Student: The target is a DUF1326 domain-containing protein from Pseudomonadota: MNGNWRVEGTYFEACTCKGACPCLVGHDPTEGSCDALVAWHIDRGHCDDQALDGLNLAMALHAPGNMTDGDWRVVVYVDQAASEAQHQALVRIFGGQAGGHPAMLAGFVGEILGVESAPMDYRIEARHQALRIGEVASASLTALEGQDGGIVRLSGHPVAISPGHDLVLARNEGVSHRGHGLDWEFSDRTASYAAFQYSAA

The starting minibinder is: MSEEQQFVYDIVKLFKDYANLDNAKTTIIEEPDPPDEEGYTEIAILEYPVKNKKGKFLGRLELFVKREDGDLLVKYSQTKQ

Predicted starting complex, target first:
């Protein structure tokens, strides 16, 4: 039973690849593997009678090869502001147990290393996004600037976390995570962000 | 080099750097067709070897661009050879 649910808002992804995300064009990762922090901020959402507005969810992940080959090792962070019912709804939805696009994404996951509740501060300012997850993780990224000073968008991404939305190309200023054997810190690498909309059907 | 030619070169360089295709064989489209129905113009063809666990292929990517209210919209289409 998938239930009646919908979430929408903004997400980002930031990974260790220099200059580019190999997933875009089928290349193997520059470092042989890929570490990434992915996060969603819910502007509006619900699961049955539970509102999910304003809540955040993040995943720290390690892909042992090309991202499209799966076998991801993932830690899930759920916003500490969530009630127990909201927490369970978010884990069900983003864990791929309630259908929709998250269920398709769950097919890439080889192992869930943990599910943690943590303080989360996800800020979106014009062309800049930042995330802090308690004392365990952080990220900062800025949209690339095109020749005319505007942002750069990519459509037709072959493996989309947010299908149906153009991806804003960005660069991270810094990303860090510690926990569950995923210990990394990097900067000046690939990032991107977009709107997202997921639902049961 | 004209201002328009420099614009195309900058976009191609930005995309190649983002997609890790710096070593791709790059063909700039000097006489592009008119923009398509969505307003995109083809600006380059990138050809590159692809090696992954499924094998080795020669990738071919057509790069398209349009400007919209100061923003740069980029798309691409891929084919295998």
């Amino acid at each position: 039973m998938n239930g009646n649910w919908r979430v929408e808002g903004t997400y980002f992804e930031a990974c260790t690849c220099k200059g580019a995300c190999p997933c875009l064009v089928g290349h193997d990762p520059t470092e042989g593997s890929c570490d990434a922090l992915v996060a969603w901020h819910i502007d509006r959402g619900h699961c049955d009678d539970q509102a999910l507005d304003g809540l955040n969810l993040a995943m720290a992940l390690h892909a042992p090869g090309n991202m499209t080959d799966g076998d991801w090792r993932v830690v899930v962070y759920v916003d500490q502001a969530a009630s127990e019912a909201q927490h369970q709804a978010l884990v069900r939805i983003f864990g791929g147990q309630a259908g929709g696009h998250p269920a398709m994404l769950a097919g890439f996951v080889g192992e869930i290393l943990g599910v943690e509740s943590a303080p989360m501060d996800y800020r979106i300012e014009a062309r800049h996004q930042a995330l802090r997850i308690g004392e365990v993780a952080s990220a900062s990224l800025t949209a690339l600037e095109g020749q005319d000073g505007g942002i750069v968008r990519l459509s037709g991404h072959p493996v989309a976390i947010s299908p149906g939305h153009d991806l804003v190309l960005a660069r991270n200023e810094g990303v860090s995570h510690r926990g569950h054997g995923l210990d990394w810190e990097f900067s000046d690498r690939t990032a991107s962000y977009a709107a997202f909309q997921y639902s049961a059907a | 080099m004209s201002e328009e030619q420099q614009f195309v070169y900058d976009i191609v360089k930005l995309f190649k750097d983002y997609a890790n295709l710096d070593n791709a064989k790059t063909t700039i489209i000097e006489e592009p067709d008119p923009p398509d129905e969505e307003g995109y113009t083809e600006i380059a063809i990138l050809e590159y070897p692809v090696k992954n666990k499924k094998g080795k292929f020669l990738g071919r990517l057509e790069l398209f661009v349009k400007r919209e209210d100061g923003d740069l919209l980029v798309k691409y289409s891929q084919t295998k050879q």

Nothing here is measured; all structures and effects on binding are computed predictions.

In the first step, binder D71 touches target I151, hydrogen-bonds to its backbone and forms a salt bridge with target R153. Would D71→F help or hurt?

Tutor: Hurt, by prediction, so the start remains the current lead. No reliable complex emerges, perhaps because phenylalanine can make neither polar interaction.

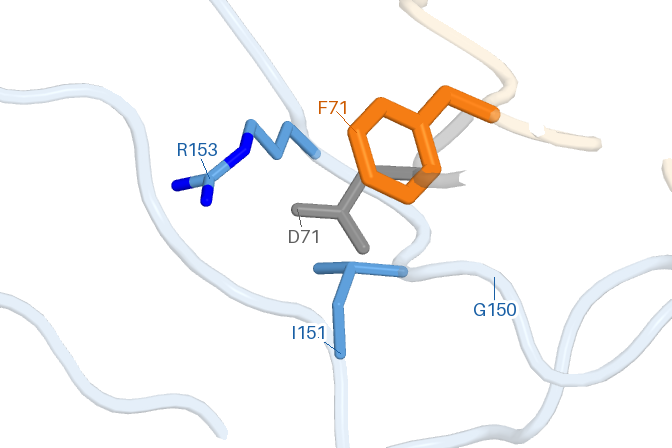
Binder D71→F, with the old side chain gray, the new one orange, and target G150, I151 and R153 blue. Dashes in these pictures mark polar contacts in a single prediction; some don't hold up in repeat predictions, and the text doesn't count them.

Student: Binder loop residue D69 has no steady target contact. True or false: D69→T binds about as well as the current lead?

Tutor: False; it is predicted to bind far better and becomes the current lead. Threonine only brushes target Q147, D148 and G150, while binder Y48, L61 and Y76 gain contact with target V25. Removing a negative charge near target D148 may relieve repulsion.

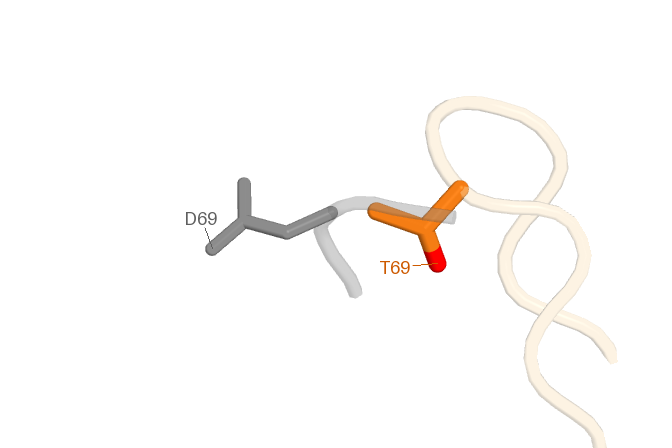
Binder D69→T, with no target residue close enough to draw.

Student: Binder K53 contacts target D69 and salt-bridges to target D71; the binder's own D71 bonds to target I151 and R153. Should I worry about K53→E with D71→E?

Tutor: Yes, predicted binding worsens. E53 puts like charge beside target D69, and E71 loses the hydrogen bond and salt bridge. Either could be responsible.

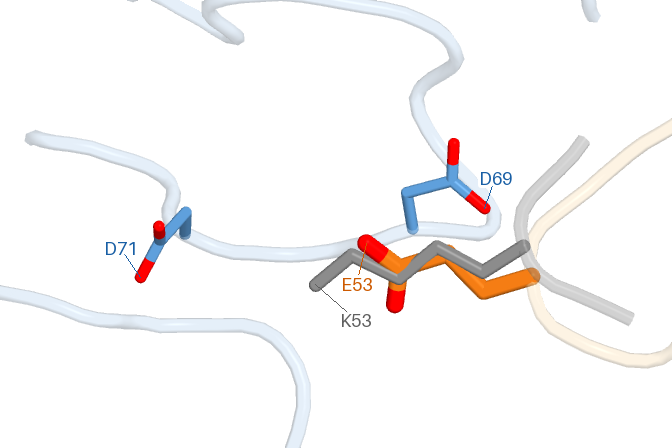
Binder K53→E with target D69 and D71.

Student: Binder strand residue V50 rests against target G26, and T69 grazes the target loop around D148. Would V50→A with T69→N strengthen binding?

Tutor: No, it is predicted to weaken greatly. The binder shifts, A50 only skims the target, N69 has no steady contact, and binder Y76 loses its backbone bond to target S155. Alanine may be too small, but the substitutions' effects cannot be separated.

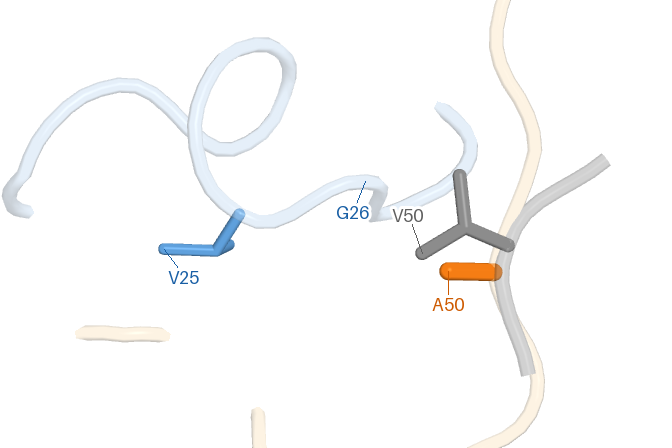
Binder V50→A near target V25 and G26, with the old binder laid onto the new pose.

Student: Binder G70 and Y76 make backbone hydrogen bonds with target Q147 and S155, respectively; Y76 also touches target V25, G156 and P158. Would G70→N with Y76→D help or hurt?

Tutor: Hurt badly, the predictions say, leaving no dependable placement. Losing the aromatic ring or crowding position 70 could explain it.

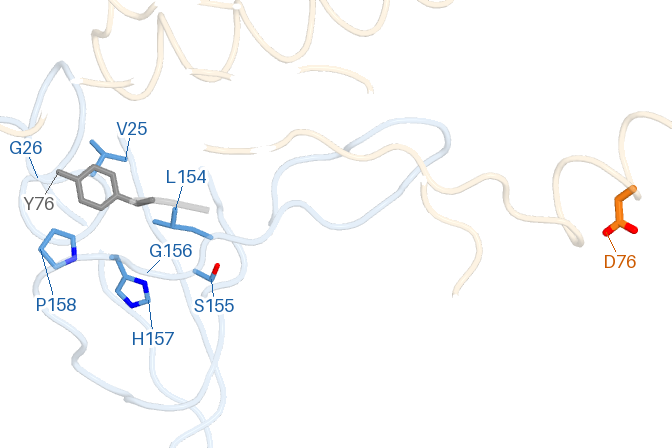
Binder Y76→D, laid onto the earlier pose, near target V25, S155, G156 and P158.

Student: Take G70→Y alone, at that glycine bonded to target Q147. True or false: binding stays about equal?

Tutor: False; predicted binding is far worse, with no convincing complex. The start of this binder strand may need glycine's small size or backbone freedom.

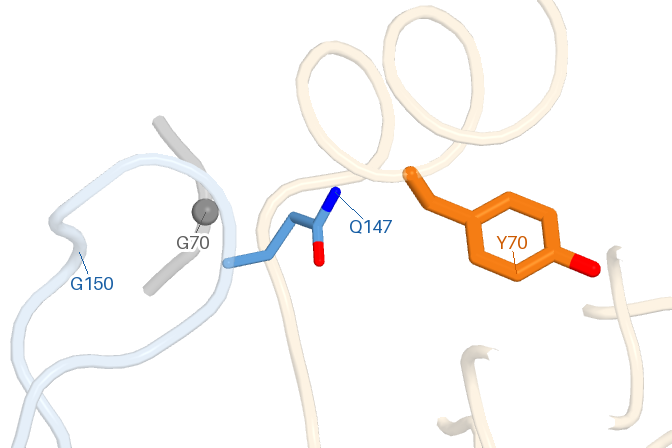
Binder G70→Y, laid onto the earlier pose, near target Q147 and G150.

Student: Binder helix residue A19 grazes target A20. I'm worried A19→Y might wreck binding. Should I be?

Tutor: No, predicted binding hardly moves, and the current lead stays. Tyrosine lies against target A20 and V25, but the added contact brings no clear benefit.

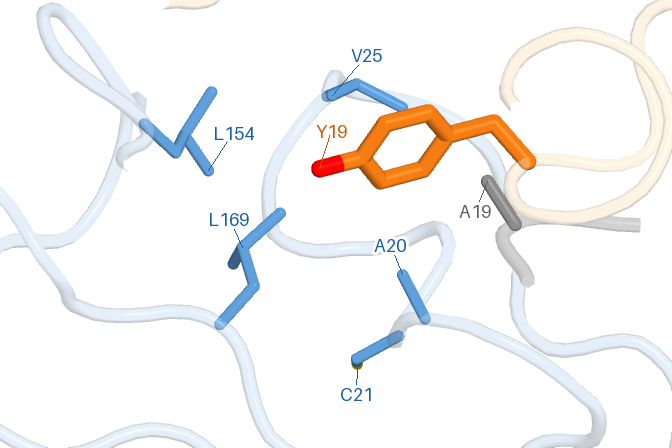
Binder A19→Y with target A20, C21, V25, L154 and L169.

Student: On the binder's strands, L61 touches target V25 and L73 touches target R153. Would L61→Y with L73→F strengthen binding?

Tutor: Yes, predicted binding improves, and both join T69 in the current lead. Y61 still meets target V25, while F73 spans target R153 and S155. Binder Y40 gains a hydrogen bond to R153 as binder D71 loses its salt bridge. The rings may cover the surface better, though neither earns the credit alone.

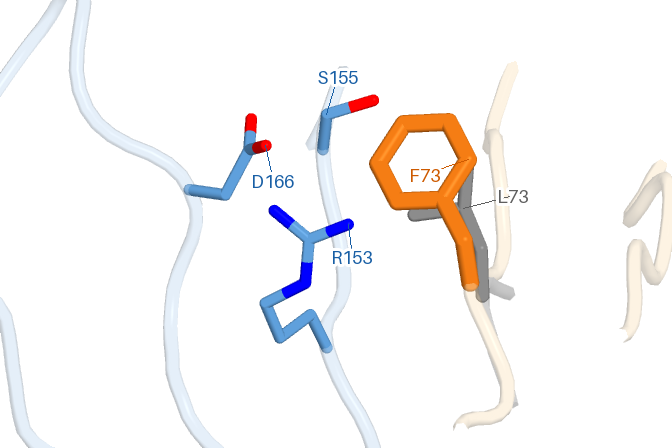
Binder L73→F with target R153, S155 and D166.

Student: Binder V74 pairs its backbone with target R153 and S155 and leans on target L154. Would V74→D help or hurt?

Tutor: It is predicted to hurt severely, and the binder finds no reliable position. Burying a charge against leucine probably disrupts the strand pairing.

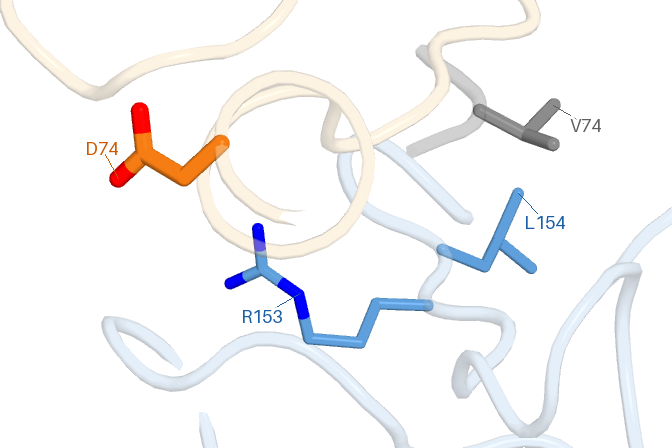
Binder V74→D, laid onto the earlier pose, near target R153 and L154.

Student: Binder helix residue L14 skims target L144 through G146 and V152, while V50 meets target G26. True or false: L14→E with V50→M leaves binding about equal?

Tutor: True, as modelled, so neither is kept. E14 hydrogen-bonds to target Q147, and M50 reaches target G26 and H27. Both may be tolerated, or their effects may cancel.

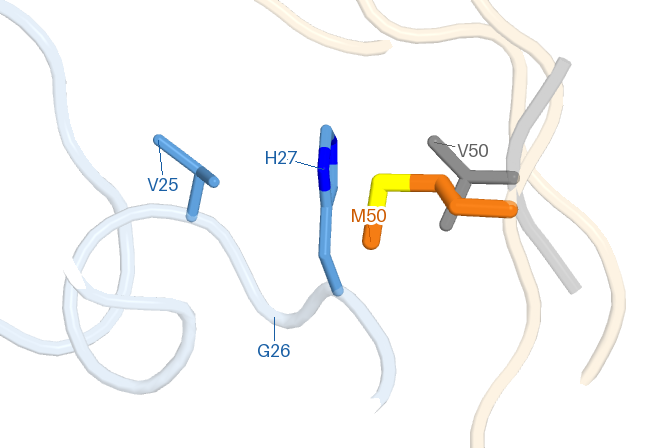
Binder V50→M with target V25, G26 and H27.

Student: Binder helix residue I11 sits against target Q147. Should I worry about I11→F?

Tutor: Yes, binding is expected to weaken. Phenylalanine touches both target G146 and Q147, and other contacts appear, so the contacts don't explain the decline.

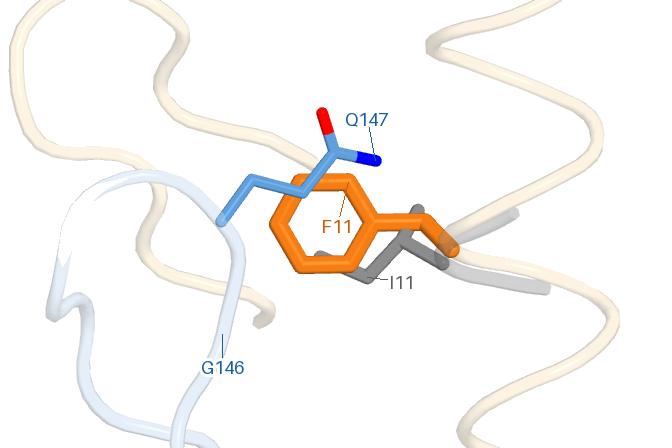
Binder I11→F with target G146 and Q147.

Student: Binder loop residue N20 brushes target K18 and G19, and Y61 meets target V25. Would N20→G with Y61→L strengthen binding?

Tutor: No, predicted binding weakens. G20 grazes target G19 and A20, and L61 still meets V25. The lost ring or a looser loop might be responsible.

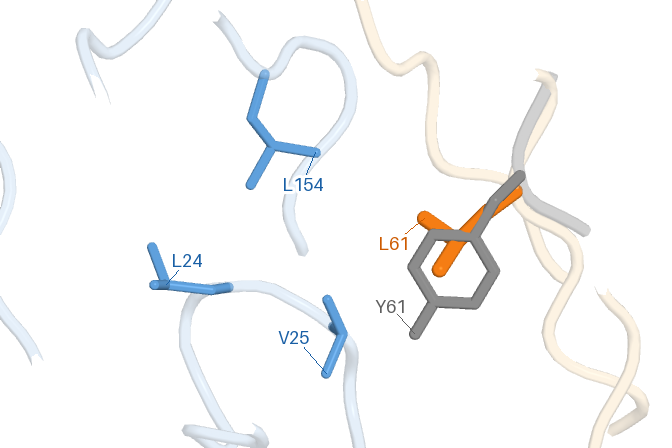
Binder Y61→L with target L24, V25 and L154.

Student: Binder helix residue F7 rests on target Q147. Would F7→I help or hurt?

Tutor: Neither, really, in the predictions, so F7 stays. Isoleucine keeps that contact, suggesting the ring is dispensable.

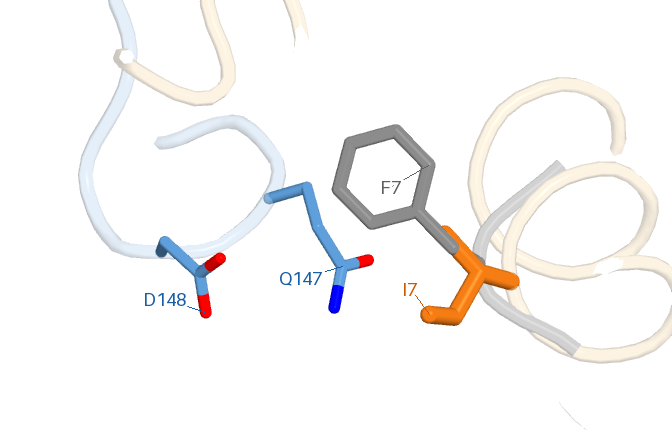
Binder F7→I with target Q147 and D148.

Student: Binder L72 pairs its backbone with target I151 and R153 and touches target V152. True or false: L72→I binds about equally?

Tutor: True, by prediction, and the current lead stands. Isoleucine preserves those contacts and adds target G146, probably fitting because it is similarly sized and hydrophobic.

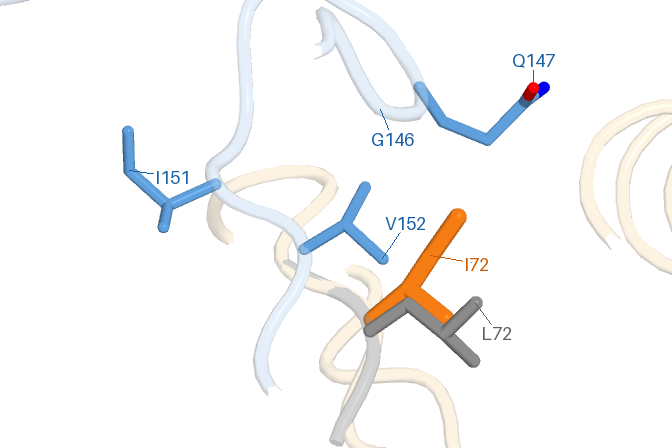
Binder L72→I with target G146, Q147, I151 and V152.

Student: Binder Y61 touches target V25, and binder D71 hydrogen-bonds to target I151. Should I worry about Y61→W with D71→K?

Tutor: Yes, predicted binding is far worse. W61 has no steady contact, and K71 loses the hydrogen bond. Lysine may also repel target R153, but neither substitution is isolated.

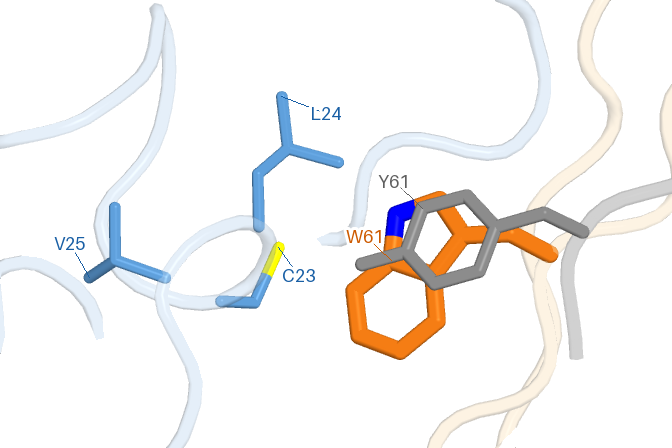
Binder Y61→W with target C23, L24 and V25.

Student: Binder K53 lies against target D69, and L72 against target V152 in the paired strands. Would K53→E with L72→W strengthen binding?

Tutor: No, it is predicted to weaken sharply, with no trustworthy complex. Tryptophan may crowd the pairing, and glutamate may repel target D69.

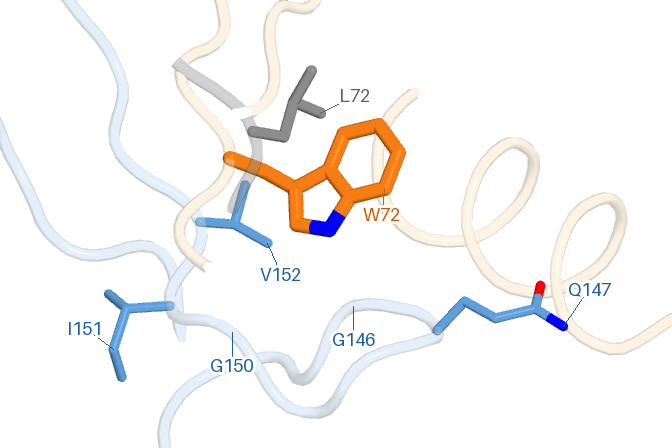
Binder L72→W, laid onto the earlier pose, near target G146, Q147, I151 and V152.

Student: Binder A19 lightly touches target G19 and A20, and loop residue L21 grazes target H27. Would A19→L with L21→A help or hurt?

Tutor: Hurt greatly, as computed. L19 skims the same residues, and A21 has no steady contact. Such small contact changes don't explain so large a drop.

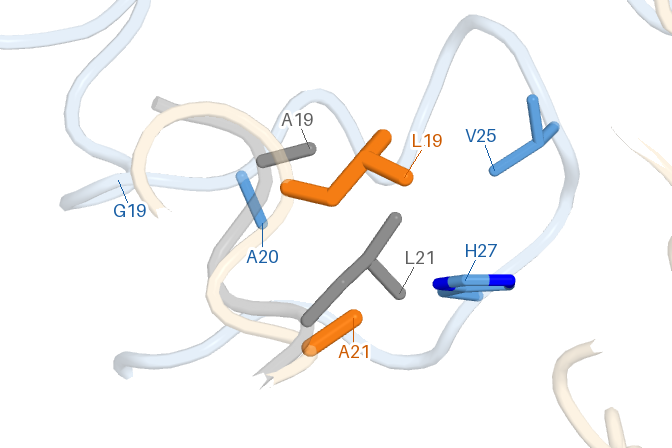
Binder A19→L and L21→A with target G19, A20, V25 and H27.

Student: Which design ranks best overall?

Tutor: The one carrying D69→T, L61→Y and L73→F, predicted to bind far better than the start: MSEEQQFVYDIVKLFKDYANLDNAKTTIIEEPDPPDEEGYTEIAILEYPVKNKKGKFLGRYELFVKRETGDLFVKYSQTKQ

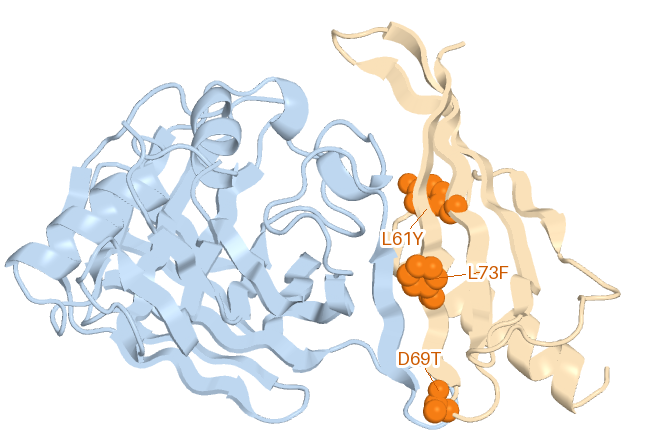
The whole final complex, with the target pale blue, the binder pale orange, and side chains that differ from the start as orange spheres.

Student: What does this target want from a binder?

Tutor: The predictions favor a binder strand whose backbone pairs with target I151 through S155. Along it, they prefer glycine at 70, aspartate at 71 to reach the target's backbone, leucine or isoleucine at 72, and hydrophobic valine at 74. Just before it, neutral threonine at 69 does far better than aspartate.

Around that strand, the favored design places aromatic Y61 and Y76 against target V25, and F73 over target R153. It keeps V50 against target G26 and positive K53 beside target D69, though the evidence for all these comes from paired substitutions. On the binder's helix, F7 and I11 meet target Q147, while Y18, never varied, contacts target L144 and L169.

The predictions disfavor negative charge at binder 69 and 74, and possibly at 53 and 76, along with aromatic rings at 11, 70 and 71. Extra contact alone is no reason to expect stronger binding.